# Reading the interface between a minibinder and a DRTGG domain

The binder covers a largely helical surface of a DRTGG domain-containing protein, where methionine and leucine side chains lie among polar and charged residues, with loops alongside.

Target sequence: MKVDEVAKLIDGIILSGKNLLDKIDVKTAFAADLMSDVLAYVESDNNDVILITGITNPQIVRTAEMLDIPVIIVARGKTVPKETINLADEKGIIIISTKNIVFTTSGILYTNGIKPAKIKPRGESTSSC

The starting design is an 88-residue minibinder that meets this surface with its second and third helices.

Starting sequence: SRFLTKKMKRFFRKAFEKFLRKVEKNPSEEEINEAFDDFLDDMADFMEEVEHRFGGGDDEDEIFDQAFDFMRRVKRIRRRLLRRLRRQ

The predicted pose of the binder on its target:
Amino acid sequence: MKVDEVAKLIDGIILSGKNLLDKIDVKTAFAADLMSDVLAYVESDNNDVILITGITNPQIVRTAEMLDIPVIIVARGKTVPKETINLADEKGIIIISTKNIVFTTSGILYTNGIKPAKIKPRGESTSSC
Amino acid sequence: SRFLTKKMKRFFRKAFEKFLRKVEKNPSEEEINEAFDDFLDDMADFMEEVEHRFGGGDDEDEIFDQAFDFMRRVKRIRRRLLRRLRRQ
């Protein structure tokens, strides 16, 4: 799914990366409100992940960069600081703002073919025994 | 504080050395990415402790800035390793 289609589905406002909307394909999504959870669970070798979050400070952009996440959706119509937008533009990361809450945003994307992001196997026994 | 900075640098050094050991013996692309994911797990544990201890504010922001600067340097090493593999 192209990011411009994602933005239309969620009634999103594009805050950064407007020149990338038709160039980036996304397939999966992960929702989190703690940066440590994103770093802990999302695999870094995927470049097709949407991060759905309520976090608006610049650190969320740095988190996305670490994991090669191309798209951040900020839920609940939260104001995104200009510093966060500028950093995202610098790093080629798209920020989409939506008035939808996280559950509704996730549900819209899921019913339109976006899948859960692949997660790291944390807390699992490697022996299966 | 200076004590927290010293403890943080020791943690960063240990996480980095662990990453380097995982990629020192002709690693595959999957092994490089797995080693970086393991490194980010260590950094996530560190950041979770900071989130719990400080609960936001200027001290947390300063620590996170240093942690992300460090993670970005390790990510550059990952990128160089992947470029070297792809030239082969």

Each variant is made from the parent, meaning the best design so far. All structures and binding effects here are computed estimates, which only experiments could confirm.

## 1. L40I

Q: What happens when L40I moves the branch point of a side chain on binder helix 2?

A: The edit is predicted to be harmless, and the parent stays. Leucine only grazes target L39, S44, M66, L67 and K120, whereas isoleucine settles against L39 and M66. Binder D37 loses a backbone hydrogen bond to target K120, which may offset the closer fit.

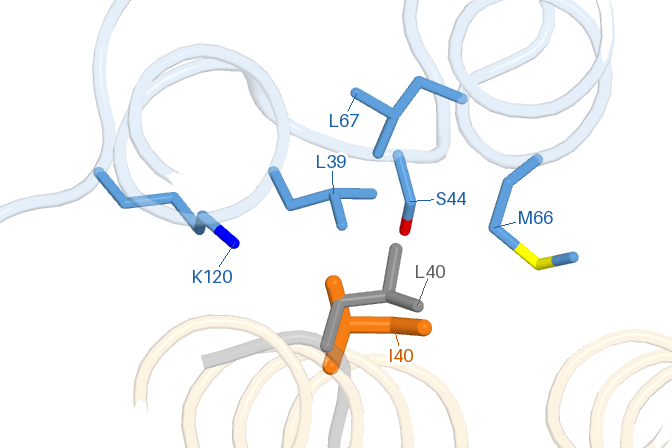
L40I near target L39, M66 and L67, with the old side chain gray, the new one orange and target residues blue. Here and below, any dashes link polar atoms that lie close in one sampled model; some don't hold up in repeat predictions, and the text doesn't count them.

## 2. L40W

Q: How does L40W, a much larger side chain at the same site, fare?

A: Predicted stability is about the same, so the edit is dropped. Tryptophan rests against target L39, M66 and L67 and hydrogen-bonds to the L39 backbone. However, binder F36 loses its contact with target S44 and binder D37 its hydrogen bonds there, suggesting an even trade.

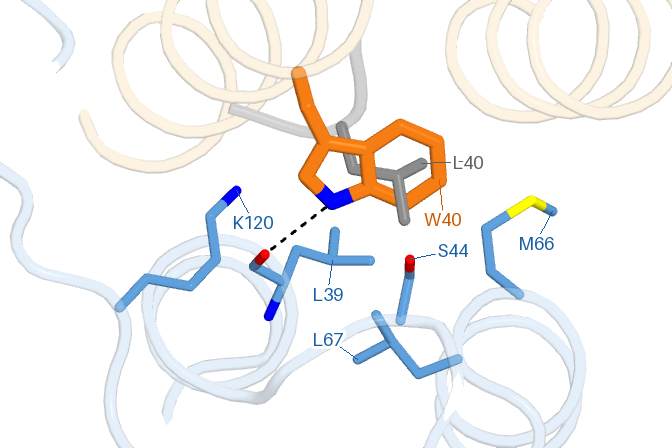
L40W among target L39, S44, M66, L67 and K120.

## 3. F36R+R72H

Q: What comes of F36R+R72H, which adds an arginine to helix 2 and removes one from helix 3?

A: The pair is predicted to be neutral and is not kept. Binder R36 replaces phenylalanine's contact with target S44 by a hydrogen bond and forms a salt bridge with target D45, while binder D37 loses its hydrogen bonds. Binder H72 hydrogen-bonds to target E65 where arginine made a salt bridge. Gains and losses appear to cancel.

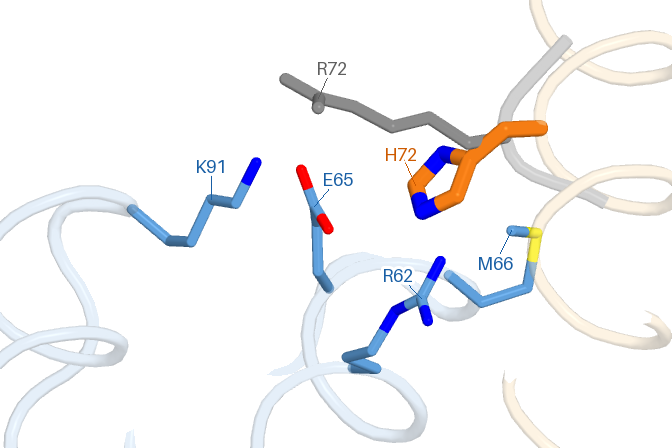
R72H beside target R62, E65, M66 and K91.

## 4. D37W+E51N

Q: D37W+E51N removes two acids from helix 2. How does the complex respond?

A: Little change is predicted, and the parent stands. Binder W37 still lies against target K120 but lacks aspartate's hydrogen bonds to S44. The shorter binder N51 gives up glutamate's bonds to target S36. Such bonds may be worth little when water can replace them.

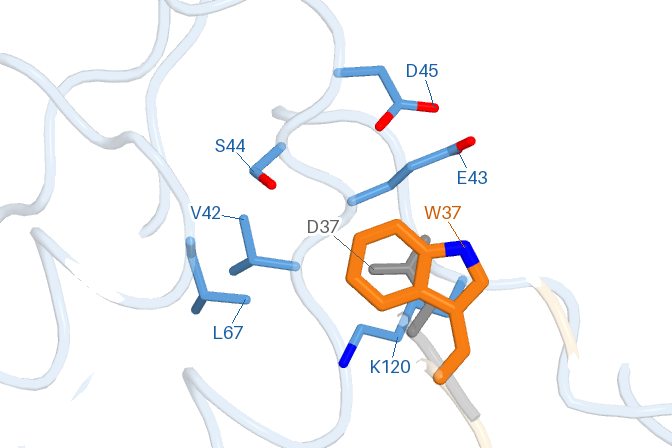
D37W near target E43, S44, D45 and K120.

## 5. F36W

Q: What does enlarging an aromatic ring on helix 2 with F36W do?

A: It is predicted to stabilize the complex, and this variant becomes the parent. Phenylalanine touches target S44; tryptophan reaches target M66, lying against it and hydrogen-bonding to its backbone. The indole offers both a broad nonpolar face and an NH donor, which plausibly outweigh a lost salt bridge between binder D41 and target R122.

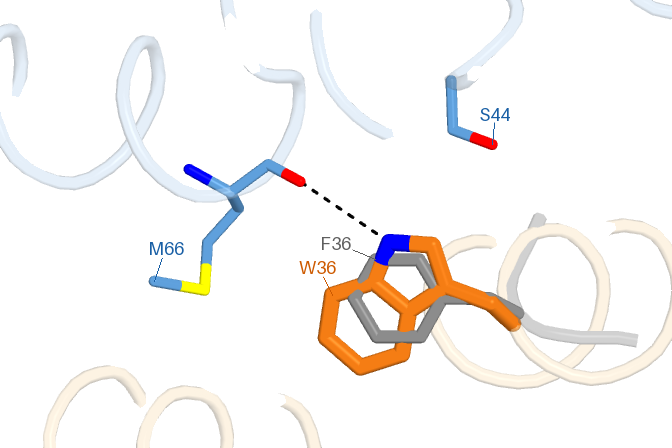
F36W with target S44 and M66.

## 6. F68P+D69N

Q: How does helix 3 take F68P+D69N, a proline followed by a neutral amide?

A: The pair is predicted to destabilize the complex severely and is discarded. Binder F68 spans target M35, Q59, R62, T63 and M66, but proline reaches only R62, E65 and M66. Binder N69 loses aspartate's salt bridge to target R62. Proline also lacks the backbone NH that a helix uses, so distortion may contribute, though the two edits cannot be separated.

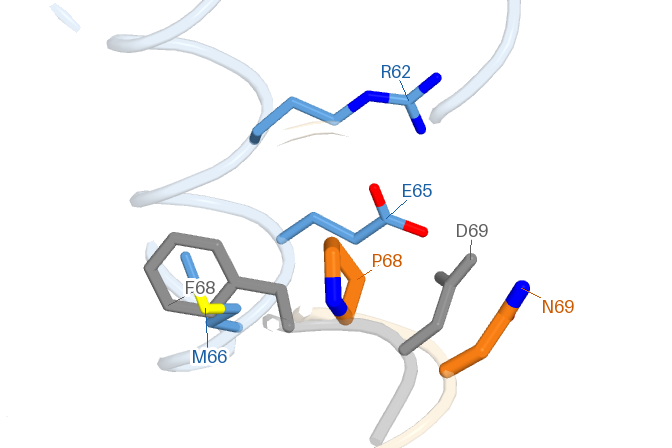
F68P+D69N near target R62, E65 and M66, with the old binder laid onto the new pose.

## 7. E48A+K75L

Q: What follows when E48A+K75L replaces a charge on each contacting helix with a nonpolar group?

A: Together they are predicted to be helpful, and both enter the parent. Binder position 48 only skims target S36, before and after. Binder L75 gives up lysine's salt bridge to target D68 and hydrogen bond to the E65 backbone, nestling against E65 and M66. Binder R78 and R79 gain salt bridges to target D68. Leucine may suit the methionine while the arginines cover the charge, but neither edit is tested alone.

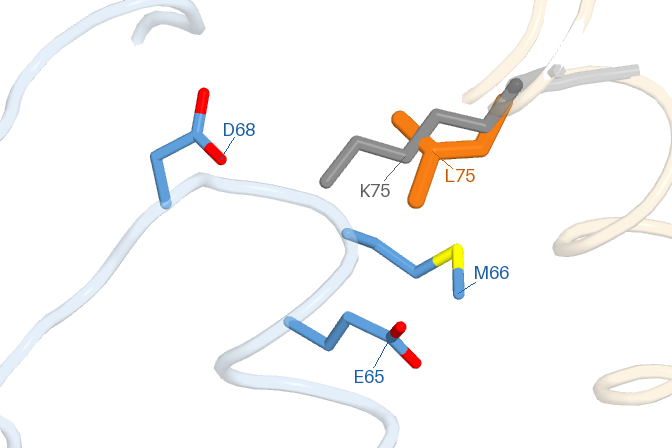
K75L beside target E65, M66 and D68.

## 8. F68Y

Q: What is the effect of F68Y, which adds a hydroxyl to a ring on helix 3?

A: The edit is predicted to be harmful, so phenylalanine stays. Tyrosine keeps the contacts with target M35, Q59, R62 and T63 and hydrogen-bonds to T63, but loses M66. The new bond may not repay the cost of fitting a hydroxyl into this site and stripping away its water.

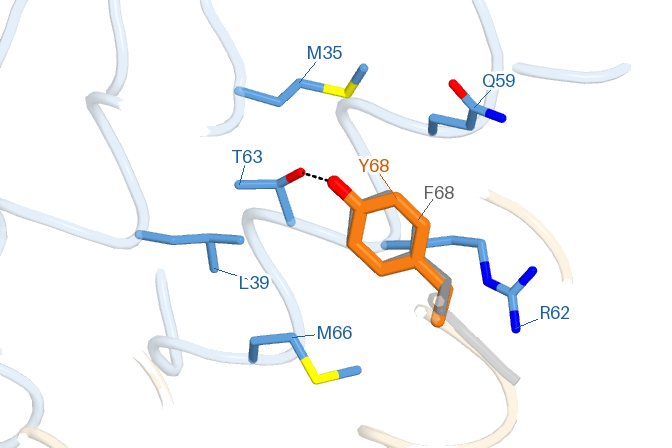
F68Y among target M35, L39, Q59, R62, T63 and M66.

## 9. D38G+F68Y

Q: How does the tyrosine fare alongside a glycine in helix 2, in D38G+F68Y?

A: This variant is predicted to destabilize the complex and is set aside. Binder position 38 has no lasting target contact as either residue. Binder Y68 again bonds to target T63 and loses M66, and binder R79 loses its salt bridge to target D68. Glycine might also loosen the helix.

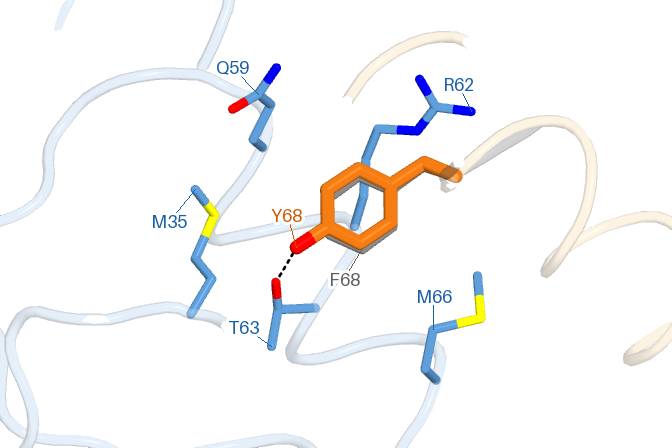
F68Y with target M35, Q59, R62, T63 and M66.

## 10. N26G+F68Y

Q: And with the glycine in a binder loop, as in N26G+F68Y?

A: The prediction is again harmful, leaving the parent in place. Neither residue at binder position 26 engages the target. Here binder Y68 retains target M66 while bonding to T63, so the hydroxyl itself seems a better common explanation than the loss of M66.

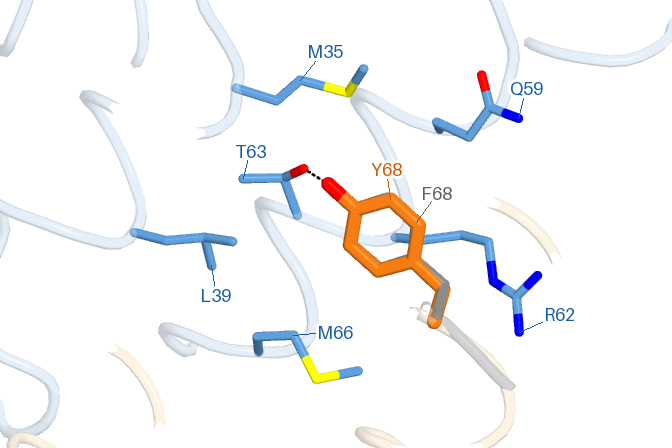
F68Y surrounded by target M35, L39, Q59, R62, T63 and M66.

## 11. D37E+F68Y

Q: What if the tyrosine comes with a longer acid on helix 2, in D37E+F68Y?

A: The combination is predicted to be very harmful and is rejected. Binder E37 keeps aspartate's hydrogen bonds to target S44 and now forms a salt bridge with K120, while binder Y68 bonds to target T63 and loses M66. Binder L40 parts from target M66 and L67, and binder R79 from target D68. The longer acid may disturb neighbouring packing, adding to tyrosine's cost.

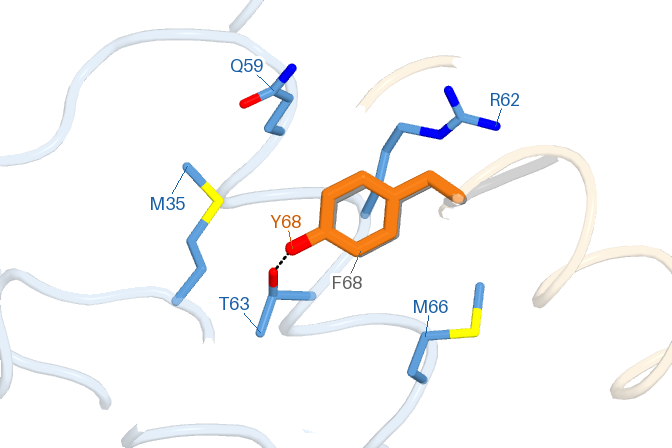
F68Y near target M35, Q59, R62, T63 and M66.

## 12. E29P+E51Q

Q: What results from E29P+E51Q, replacing acids toward opposite ends of helix 2?

A: The pair is predicted to be harmless but is not carried forward. Binder P29 removes a negative charge near target D45. Binder Q51 loses glutamate's hydrogen bonds to target S36 and most of its contact with L34. Relief of repulsion may balance those losses, or both may matter little.

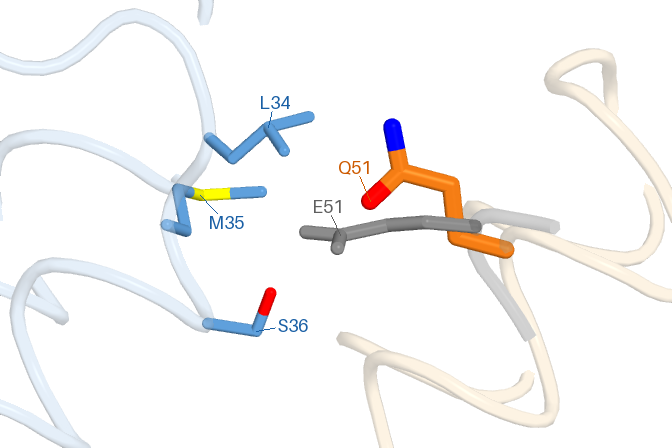
E51Q beside target L34, M35 and S36.

## 13. E51R+R72N

Q: E51R+R72N reverses a charge on helix 2 and removes one on helix 3. What is the result?

A: These edits are predicted to stabilize the complex, giving a new parent. Binder R51 loses the bonds to target S36 and only brushes L34. Binder N72 exchanges arginine's salt bridge with target E65 for hydrogen bonds to R62 and E65, and no longer holds a positive charge near target K91. An amide, both donor and acceptor, may suit this mixed-charge patch, although its contribution is not isolated.

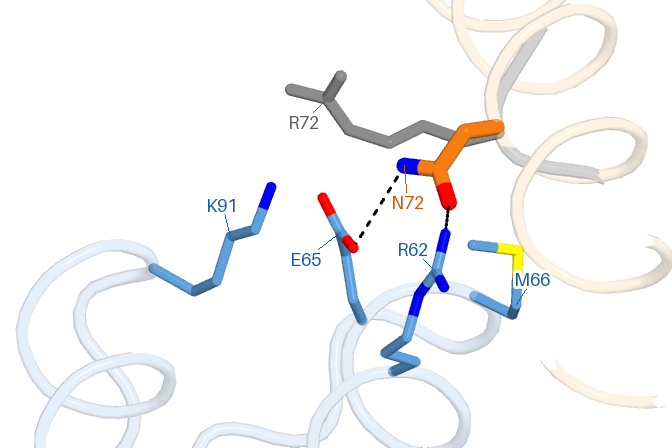
R72N among target R62, E65, M66 and K91.

## 14. D41G

Q: What happens when D41G removes a side chain from the middle of helix 2?

A: It is predicted to be harmless, and the parent keeps its aspartate. The salt bridges to target K120 and R122 vanish, leaving glycine with only glancing contacts. The contacts do not explain the tolerance, though ion pairs with loop residues often contribute little.

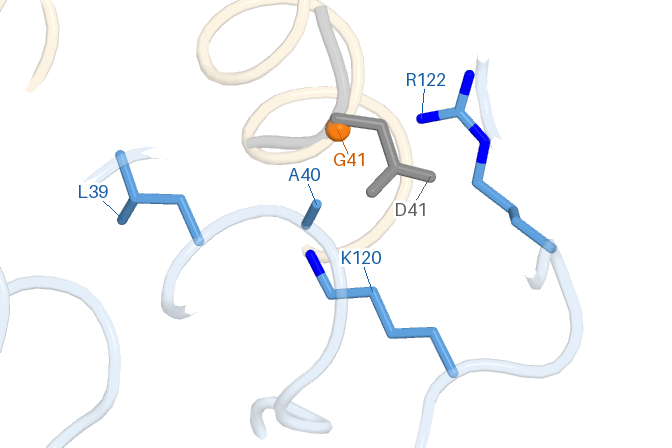
D41G near target L39, A40, K120 and R122.

## 15. R51D

Q: Does a charge reversal on helix 2, R51D, make a difference?

A: The predicted effect is neutral, so arginine remains. Either side chain makes only faint contact with target L34. This indifference suggests, without proving, that R72N drives the gain in variant 13.

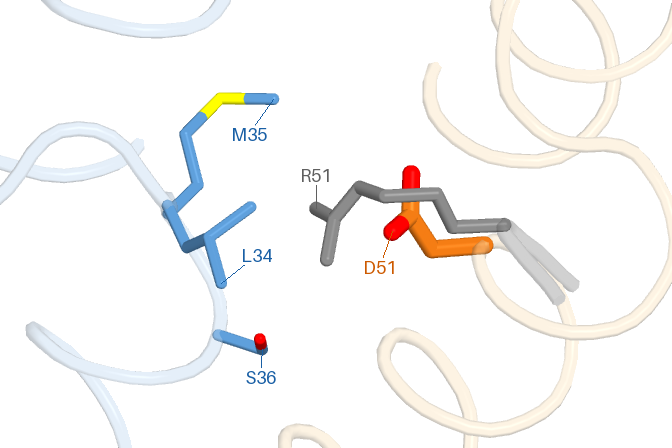
R51D beside target L34, M35 and S36.

## 16. M47I+R79F

Q: How does M47I+R79F fare, with a branched residue on helix 2 and an aromatic one on helix 3?

A: It is predicted to destabilize the complex, and the parent is retained. Flexible binder M47 lies against target M35 and L39, whereas isoleucine meets the polar S36 instead. Binder F79 forfeits arginine's salt bridge to target D68 and finds no steady partner. Either loss could be responsible.

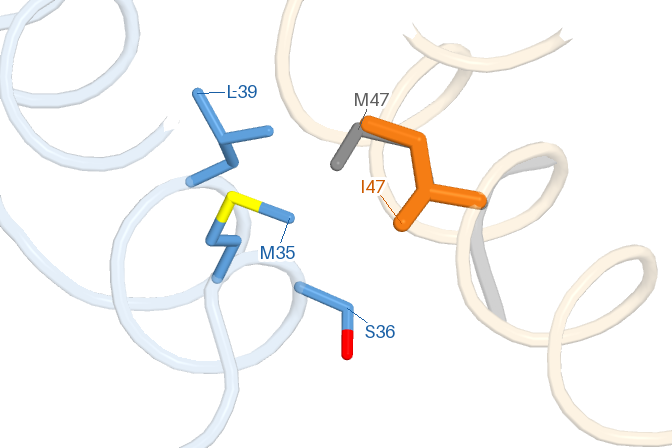
M47I with target M35, S36 and L39.

## What this target wants

The best design is variant 13, carrying F36W+E48A+E51R+R72N+K75L. Its complex is predicted to be far more stable than the starting one, and its interface is modelled with confidence.

Final sequence: SRFLTKKMKRFFRKAFEKFLRKVEKNPSEEEINEAWDDFLDDMADFMAEVRHRFGGGDDEDEIFDQAFDFMNRVLRIRRRLLRRLRRQ

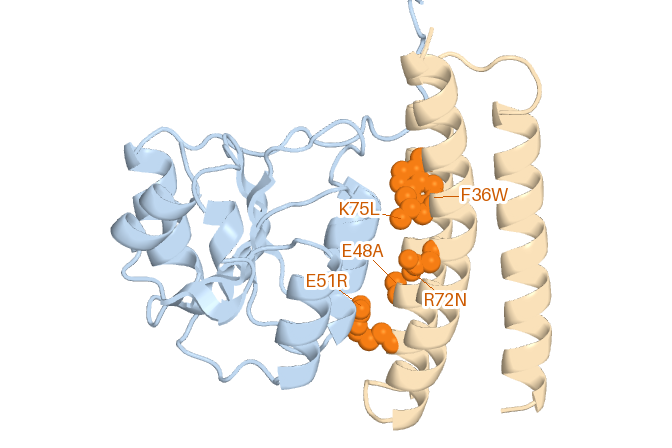
The final complex, with the target pale blue, the binder pale orange and side chains that differ from the start as orange spheres.

The predictions favor nonpolar cover over target M35, L39, M66 and L67, supplied by binder W36, L40, A44, M47, F64, F68, M71 and L75. The clearest preferences are tryptophan at 36, which also bonds to the target backbone, and phenylalanine at 68.

Around that core, the favored design places binder acids D65 and D69 by target R62, neutral binder N72 between target R62 and E65, and binder arginines R78 and R79 by target D68. Binder positions 40, 41 and 51 tolerate the substitutions tried.

The predictions argue against tyrosine at binder position 68, especially with D37E, and against the pairs F68P+D69N and M47I+R79F. On this surface, they favor preserving a close nonpolar fit over adding a hydrogen bond or salt bridge at its expense.